The target is the Relaxase/Mobilisation nuclease domain from Bacillota.

Target sequence: MKSLSQDMENINTINKYREIYKYHKKNPEDKQFAEEYYSELSVYKIAAKEILENYKKLPNTKEILSKLDELQEKKNTLMQEYSLNKEQLSYLVQCEKNYKKYYGIDVER

Starting nanobody, numbered sequentially along its chain: QLQLVESGGGLVQAGGSMRLSCAASRNIGSDAMGWHRQAPGKQRELVAKIYRDSTSYADSVKGRFTISRDNTKNTVYLQMNSLKVEDTAVYYCAAVDLRAQPRYWGQGTQVTVSS

Co-folded model of the target and the binder:
């Protein structure tokens, strides 16, 4: 129970700060960012190390962590697309309502 | 490209409260956002930062300032309570787009705390 709870906390930390860690690795020259986010980077590294060490004998541990990163990227992309589609649908619904009102098709609606 | 516009500054008496707003030109839910300030003759310093549900504060403002974000309005706030004369500064909103390198800054809003 404690071990499972610690694993869940570590996975949540990894997911939470993955983009912070990726930015730092891609932009090592941004020393201000590294200083400002030192604690977040540190807790990410510790959490990732603990998961890898606890599960290094399992054949797919690194693949699982990589897949979680991939799925998070997909989720973010789909959320952006959903927001845009929702706005576009709202616009089209208003256009249909205005068209019906102008031509008397949907009086009082 | 990201534009940040601060508002809410002005004159306030010591002990008072004020809320700053930073309106962004796009969704900022995935950005690392922060408030910085620069007092006359001093270097710009980080005051508060927010990333997702994680916040952090400079020691000088802990317990008095609160950073928050409303992603539906693309806005970051800084609630400043128990204001002191030494909080007088120009306050800047900053964003780091974690998918790109550039750091974005607003133009700043003046906060003046009178005794």

All structures and binding effects described here were computed, not measured in a laboratory.

## Mutant 1: L98D and R103E

Two swaps put acids into the binder's CDR3 loop. L98 had nestled against target E19, I20, Y23 and F33, while R103 had formed salt bridges with target D30 and E36 and touched Q32. Predicted binding was weaker than for the parent, the best design so far. The mutant could not be placed reliably, perhaps because both new acids faced acidic target residues.

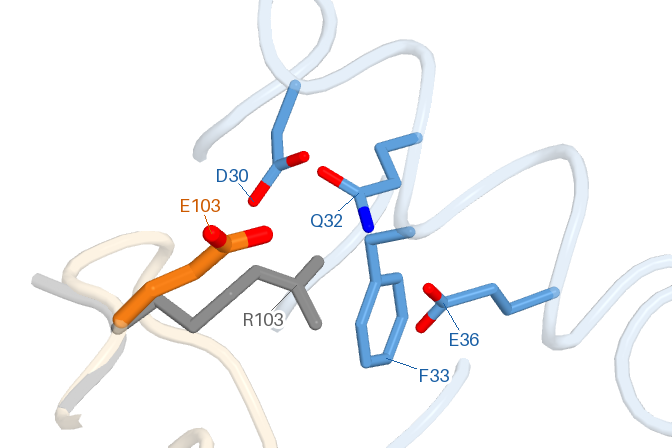
R103E, overlaid on the parent's pose near target D30, Q32, F33 and E36, with the old side chain gray, the new one orange and target residues blue. Only one of the repeated predictions is pictured each time, with dashes for its possible hydrogen bonds; the discussion ignores those that don't recur across predictions.

## Mutant 2: L98K and A100M

Lysine replaced the same well-packed leucine, and methionine replaced binder A100, which only grazed target Y23. The pair was inferior by the score and yielded no dependable pose. Putting a charge in leucine's largely hydrophobic site was a plausible cause, though neither swap was isolated.

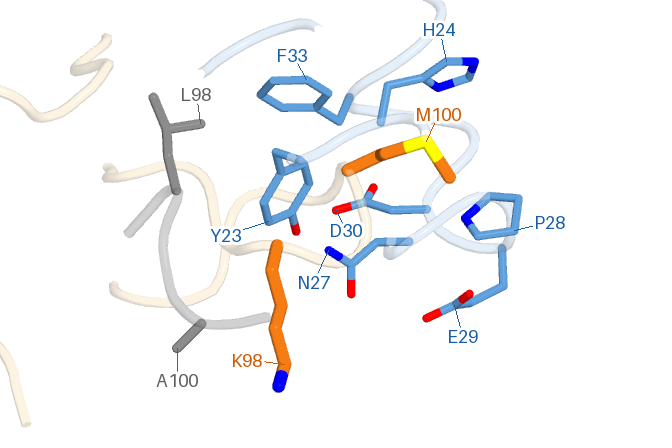
L98K and A100M, overlaid on the parent's pose, with target residues including Y23, N27 and F33.

## Mutant 3: R103I

Binder R103, the partner of target D30 and E36, became isoleucine. This was a predicted loss. The binding pose became uncertain, suggesting that the acidic patch needed a positive charge opposite it.

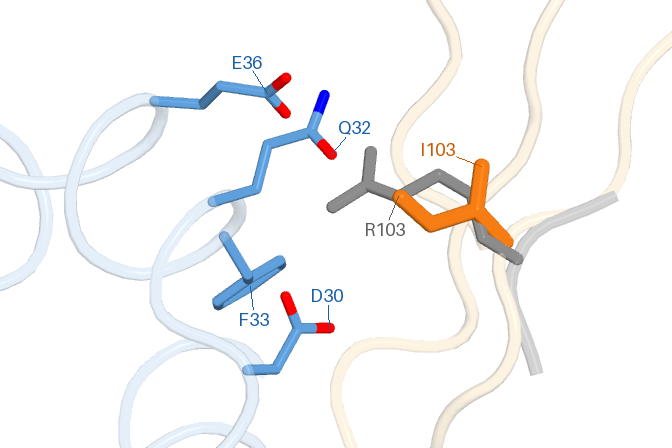
R103I, overlaid on the parent's pose beside target D30, Q32, F33 and E36.

## Mutant 4: Q101W and R103V

Valine replaced the salt-bridging R103, and tryptophan replaced binder Q101, which touched target N27 and hydrogen-bonded through its backbone to target Y23. Together, the swaps were expected to hurt. No convincing complex emerged, and losing the charge may have been enough to explain that, whatever tryptophan did.

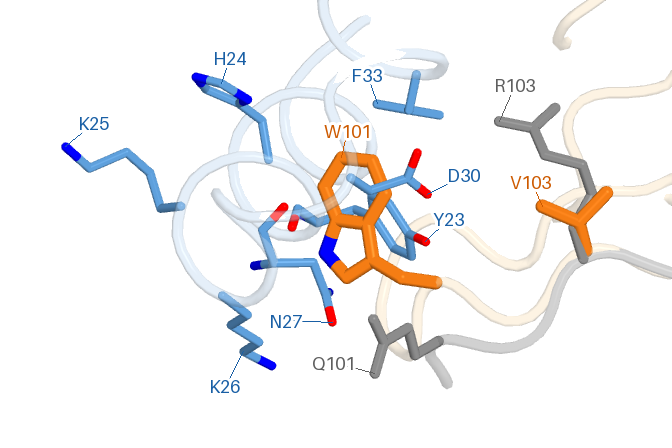
Q101W and R103V, overlaid on the parent's pose, with target residues including Y23, N27 and D30.

## Mutant 5: R52K

In CDR2, lysine replaced R52, which hydrogen-bonded to the backbone of target N15 and K16. Predicted binding was stronger, and this mutant became the parent. K52 kept only the bond to K16, so the contacts did not explain the gain.

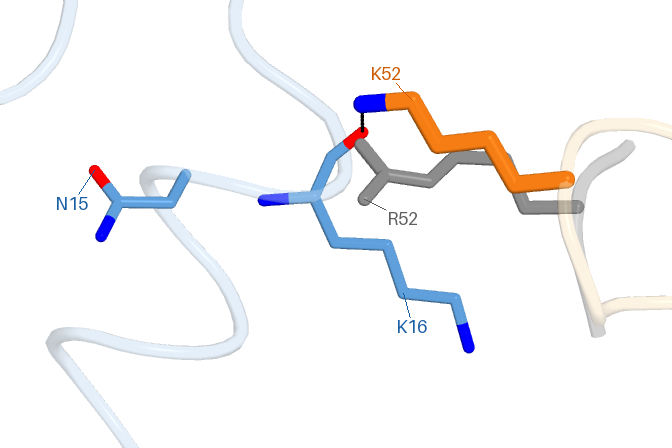
R52K beside target N15 and K16.

## Mutant 6: K49R

Arginine replaced CDR2's K49, which formed a salt bridge with target E40, lay against Y37 and hydrogen-bonded to the backbone of E36. The mutant was inferior by the score. It had no reliable pose despite keeping the charge, so arginine's broader tip may have fitted the site poorly.

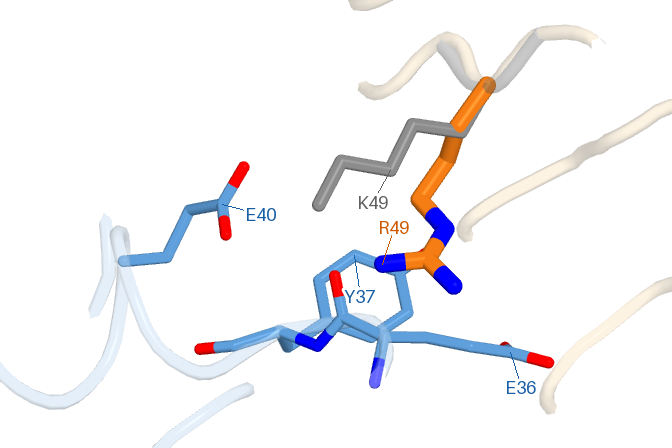
K49R, overlaid on the parent's pose near target E36, Y37 and E40.

## Mutant 7: P102R and R103K

Two CDR3 neighbours changed: P102, which had no consistent target contact, and R103, which paired with target D30 and E36. The result was a large predicted gain, and both swaps were carried forward.

R102 merely brushed target Y23, K103 kept the bridge to D30 alone, and binder S54 gained a hydrogen bond to target K16. Removing proline's backbone constraint may have let the loop settle differently, or lysine may have suited the patch better. Neither swap could be credited alone.

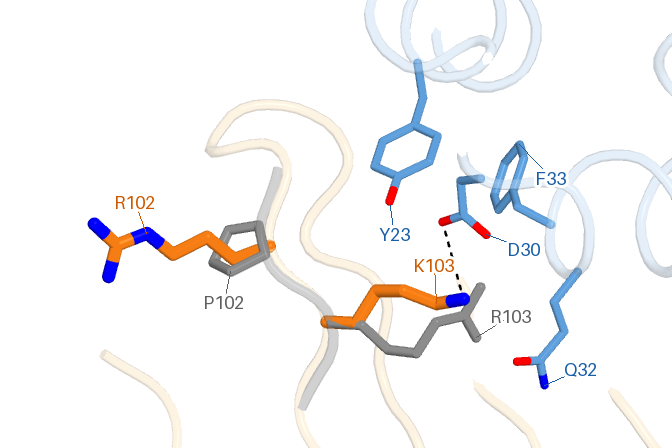
P102R and R103K near target Y23, D30, Q32 and F33, with the old binder overlaid on the new pose.

## Mutant 8: K49Y

Tyrosine took the place of binder K49, which reached target E36, Y37 and E40. Predicted binding was far weaker. No trustworthy pose was found, possibly because a bulky, neutral ring could not reproduce lysine's pairing with E40.

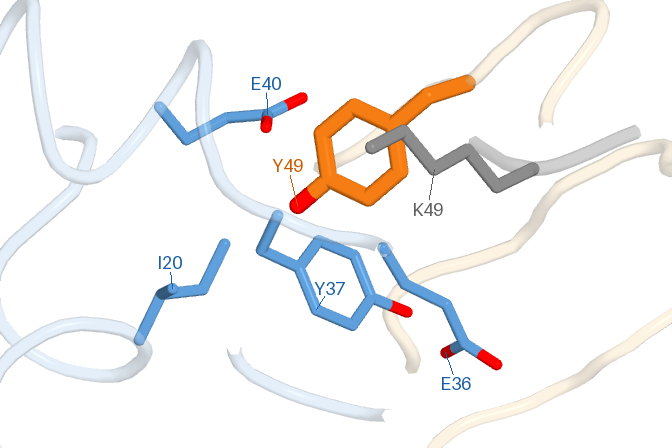
K49Y with target I20, E36, Y37 and E40.

## Mutant 9: N27V

The binder's own N27, in CDR1, had no lasting contact with the target and was swapped for valine. Predicted binding was essentially unchanged, and the parent stayed. Valine found no steady partner either, as expected for a position outside the interface.

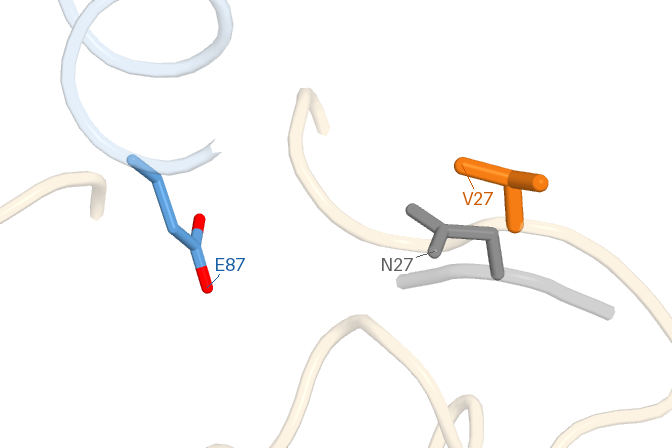
Binder swap N27V, shown with target E87.

## Mutant 10: Q101S

Serine replaced binder Q101, which in this parent rested against target Y23 and K26 and hydrogen-bonded to target N27. The swap was expected to help, and it joined the parent.

S101 retained the Y23 contact and the N27 bond, while binder R99 gained packing and a salt bridge with target E19. The shorter side chain may have let the loop sit where R99 could reach that acid.

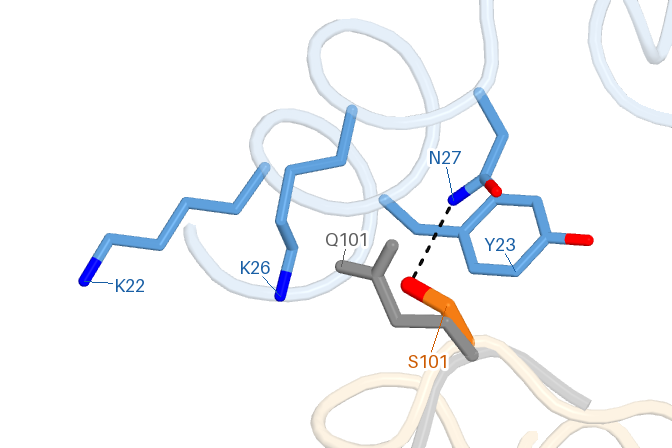
Q101S beside target K22, Y23, K26 and N27.

## Mutant 11: R99I and S101T

Isoleucine replaced binder R99, which paired with target E19 and bonded through its backbone to K26. Threonine replaced S101, next to target Y23 and N27. The combination was a predicted loss.

I99 instead touched target N76, M79 and Q80, and T101 kept Y23 but lost the N27 bond. The missing polar contacts at either position could have been responsible.

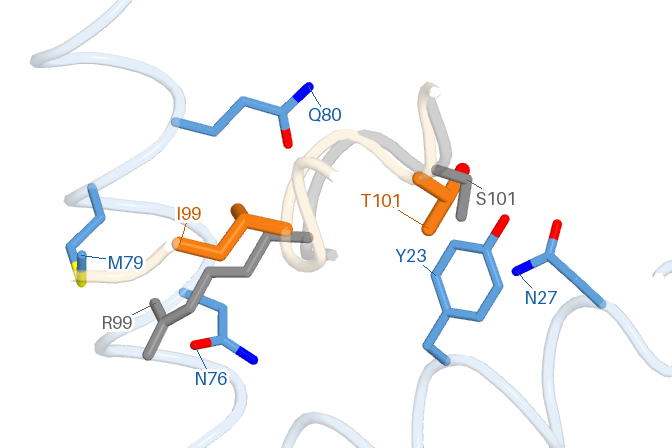
R99I and S101T with target Y23, N27, N76, M79 and Q80, the old binder overlaid on the new pose.

## Mutant 12: S101I

Binder S101, with its Y23 contact and hydrogen bond to target N27, became isoleucine. Predicted binding weakened. I101 lay against target Y23, K26 and N27 without that bond, and binder R99 stopped packing against target E19. Wider contact apparently did not make up for the hydroxyl.

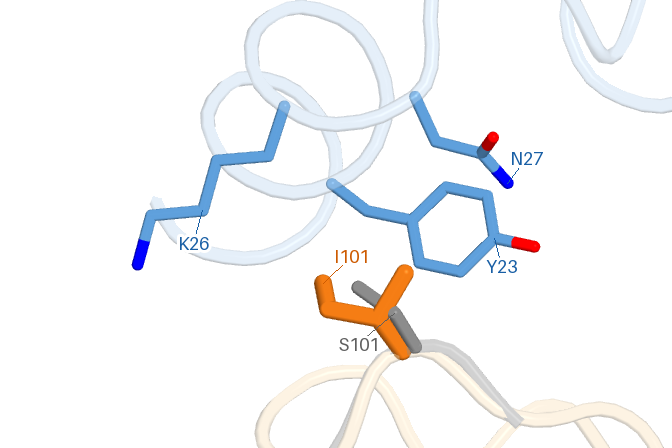
S101I near target Y23, K26 and N27, with the old binder overlaid on the new pose.

## Mutant 13: L98D

This time aspartate alone replaced binder L98, amid target E19, I20, Y23 and F33. The predicted loss was large. The binder could no longer be placed with confidence, probably because the swap removed hydrophobic packing and set a negative charge beside E19.

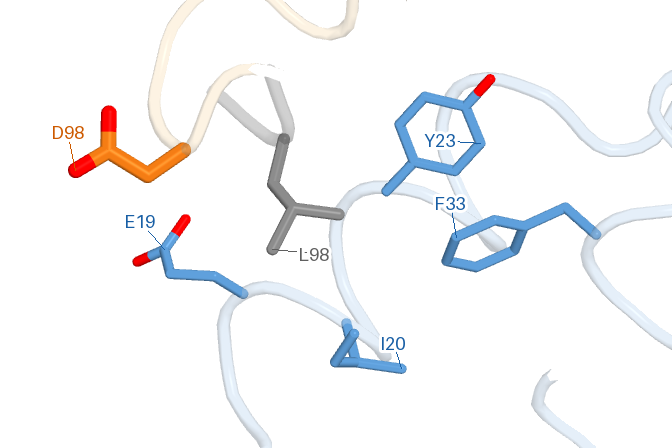
L98D, overlaid on the parent's pose among target E19, I20, Y23 and F33.

## Mutant 14: Y51L

Leucine replaced CDR2's Y51, which leaned on target Y17 and I20. By the score, this mutant was far inferior. L51 reached only I20, and binder K52 and D53 lost their respective hydrogen bond and salt bridge to target K16. The ring seemed to help hold its neighbours in place.

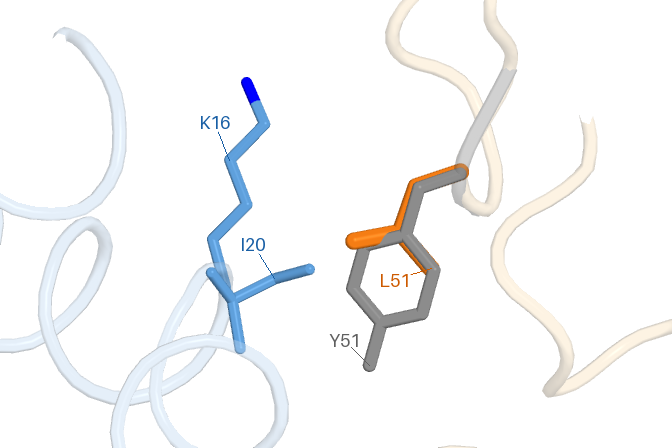
Y51L near target K16 and I20, with the old binder overlaid on the new pose.

## Mutant 15: K49Y

Tyrosine again replaced binder K49, the salt-bridge partner of target E40, now in the parent carrying S101. The swap was expected to hurt badly.

Y49 touched target E36, Y37 and E40 and hydrogen-bonded to E40, but lost the salt bridge and the bond to E36's backbone. Binder R99 also lost its hold on target E19. Alongside K49R, this suggested that the site needed both lysine's charge and its shape.

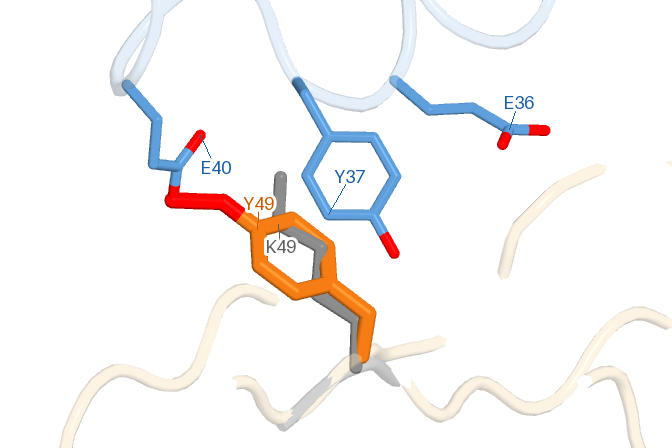
K49Y beside target E36, Y37 and E40.

## Mutant 16: K52G and K103R

Glycine replaced binder K52, which bonded to the backbone of target K16, and K103, paired with target D30, reverted to arginine. Predicted binding was weaker.

R103 bridged both D30 and E36, but G52 made no stable contact and binder R99 let go of target E19. The extra bridge apparently did not offset those losses, though the two swaps' effects could not be separated.

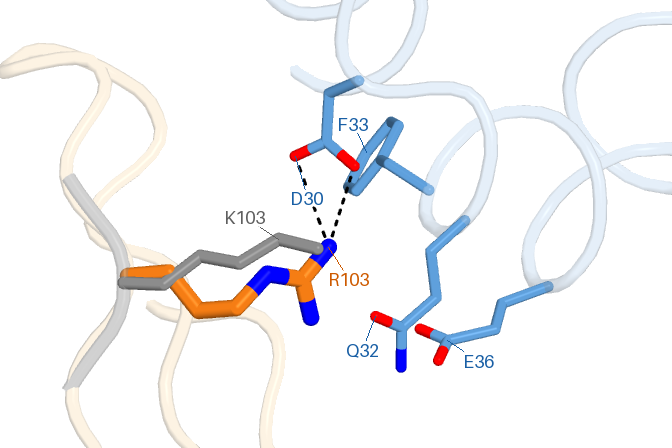
K103R near target D30, Q32, F33 and E36, with the old binder overlaid on the new pose.

## Mutant 17: S101Y

Tyrosine replaced binder S101, which touched target Y23 and bonded to N27. A large predicted loss followed. Y101 met target Y23 and K26 but lacked the N27 bond, and binder R99 no longer packed against target E19. The ring was probably too large to preserve the loop's fit.

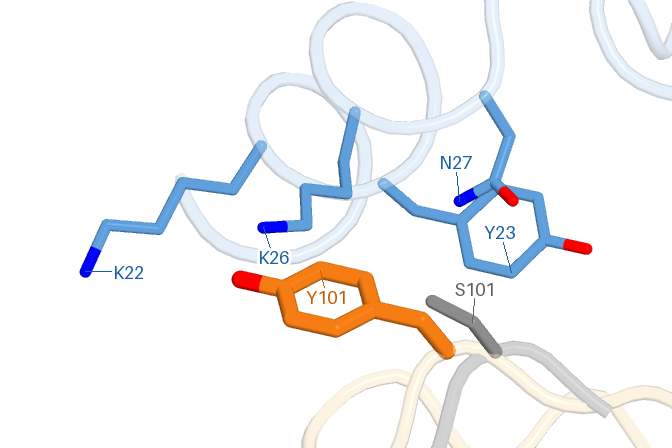
S101Y with target K22, Y23, K26 and N27.

## What the predictions favored

The best design was mutant 10, which carried R52K, Q101S, P102R and R103K and was far superior to the start by the score.

Final sequence: QLQLVESGGGLVQAGGSMRLSCAASRNIGSDAMGWHRQAPGKQRELVAKIYKDSTSYADSVKGRFTISRDNTKNTVYLQMNSLKVEDTAVYYCAAVDLRASRKYWGQGTQVTVSS

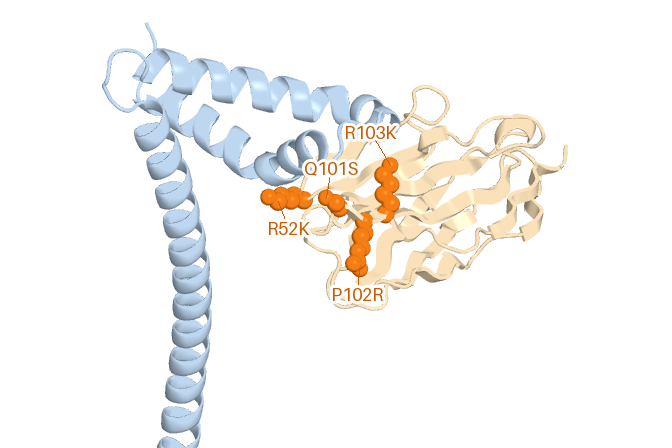
The final complex, with the target pale blue, the binder pale orange and side chains that differ from the start as orange spheres.

The modelled interface lay on a mostly helical part of the target and was carried mainly by CDR2 and CDR3. In CDR2, the predictions favored lysine at 49 for target E40 and an aromatic tyrosine at 51 for target Y17 and I20. Lysine was preferred to arginine at 52, where it joined binder D53 and S54 around target K16.

In CDR3, they favored hydrophobic leucine at 98 against target I20, Y23 and F33, and a small hydrogen-bonding serine at 101 for target N27, with binder R99 reaching target E19. Position 103 was best kept positive for target D30, and the top design combined lysine there with arginine at 102.

The swaps to avoid were those that put a charge at 98, a bulky or hydrophobic side chain at 101, or a hydrophobic or acidic one at 103. The predictions also argued against giving up the ring at 51 or replacing K49, even with arginine.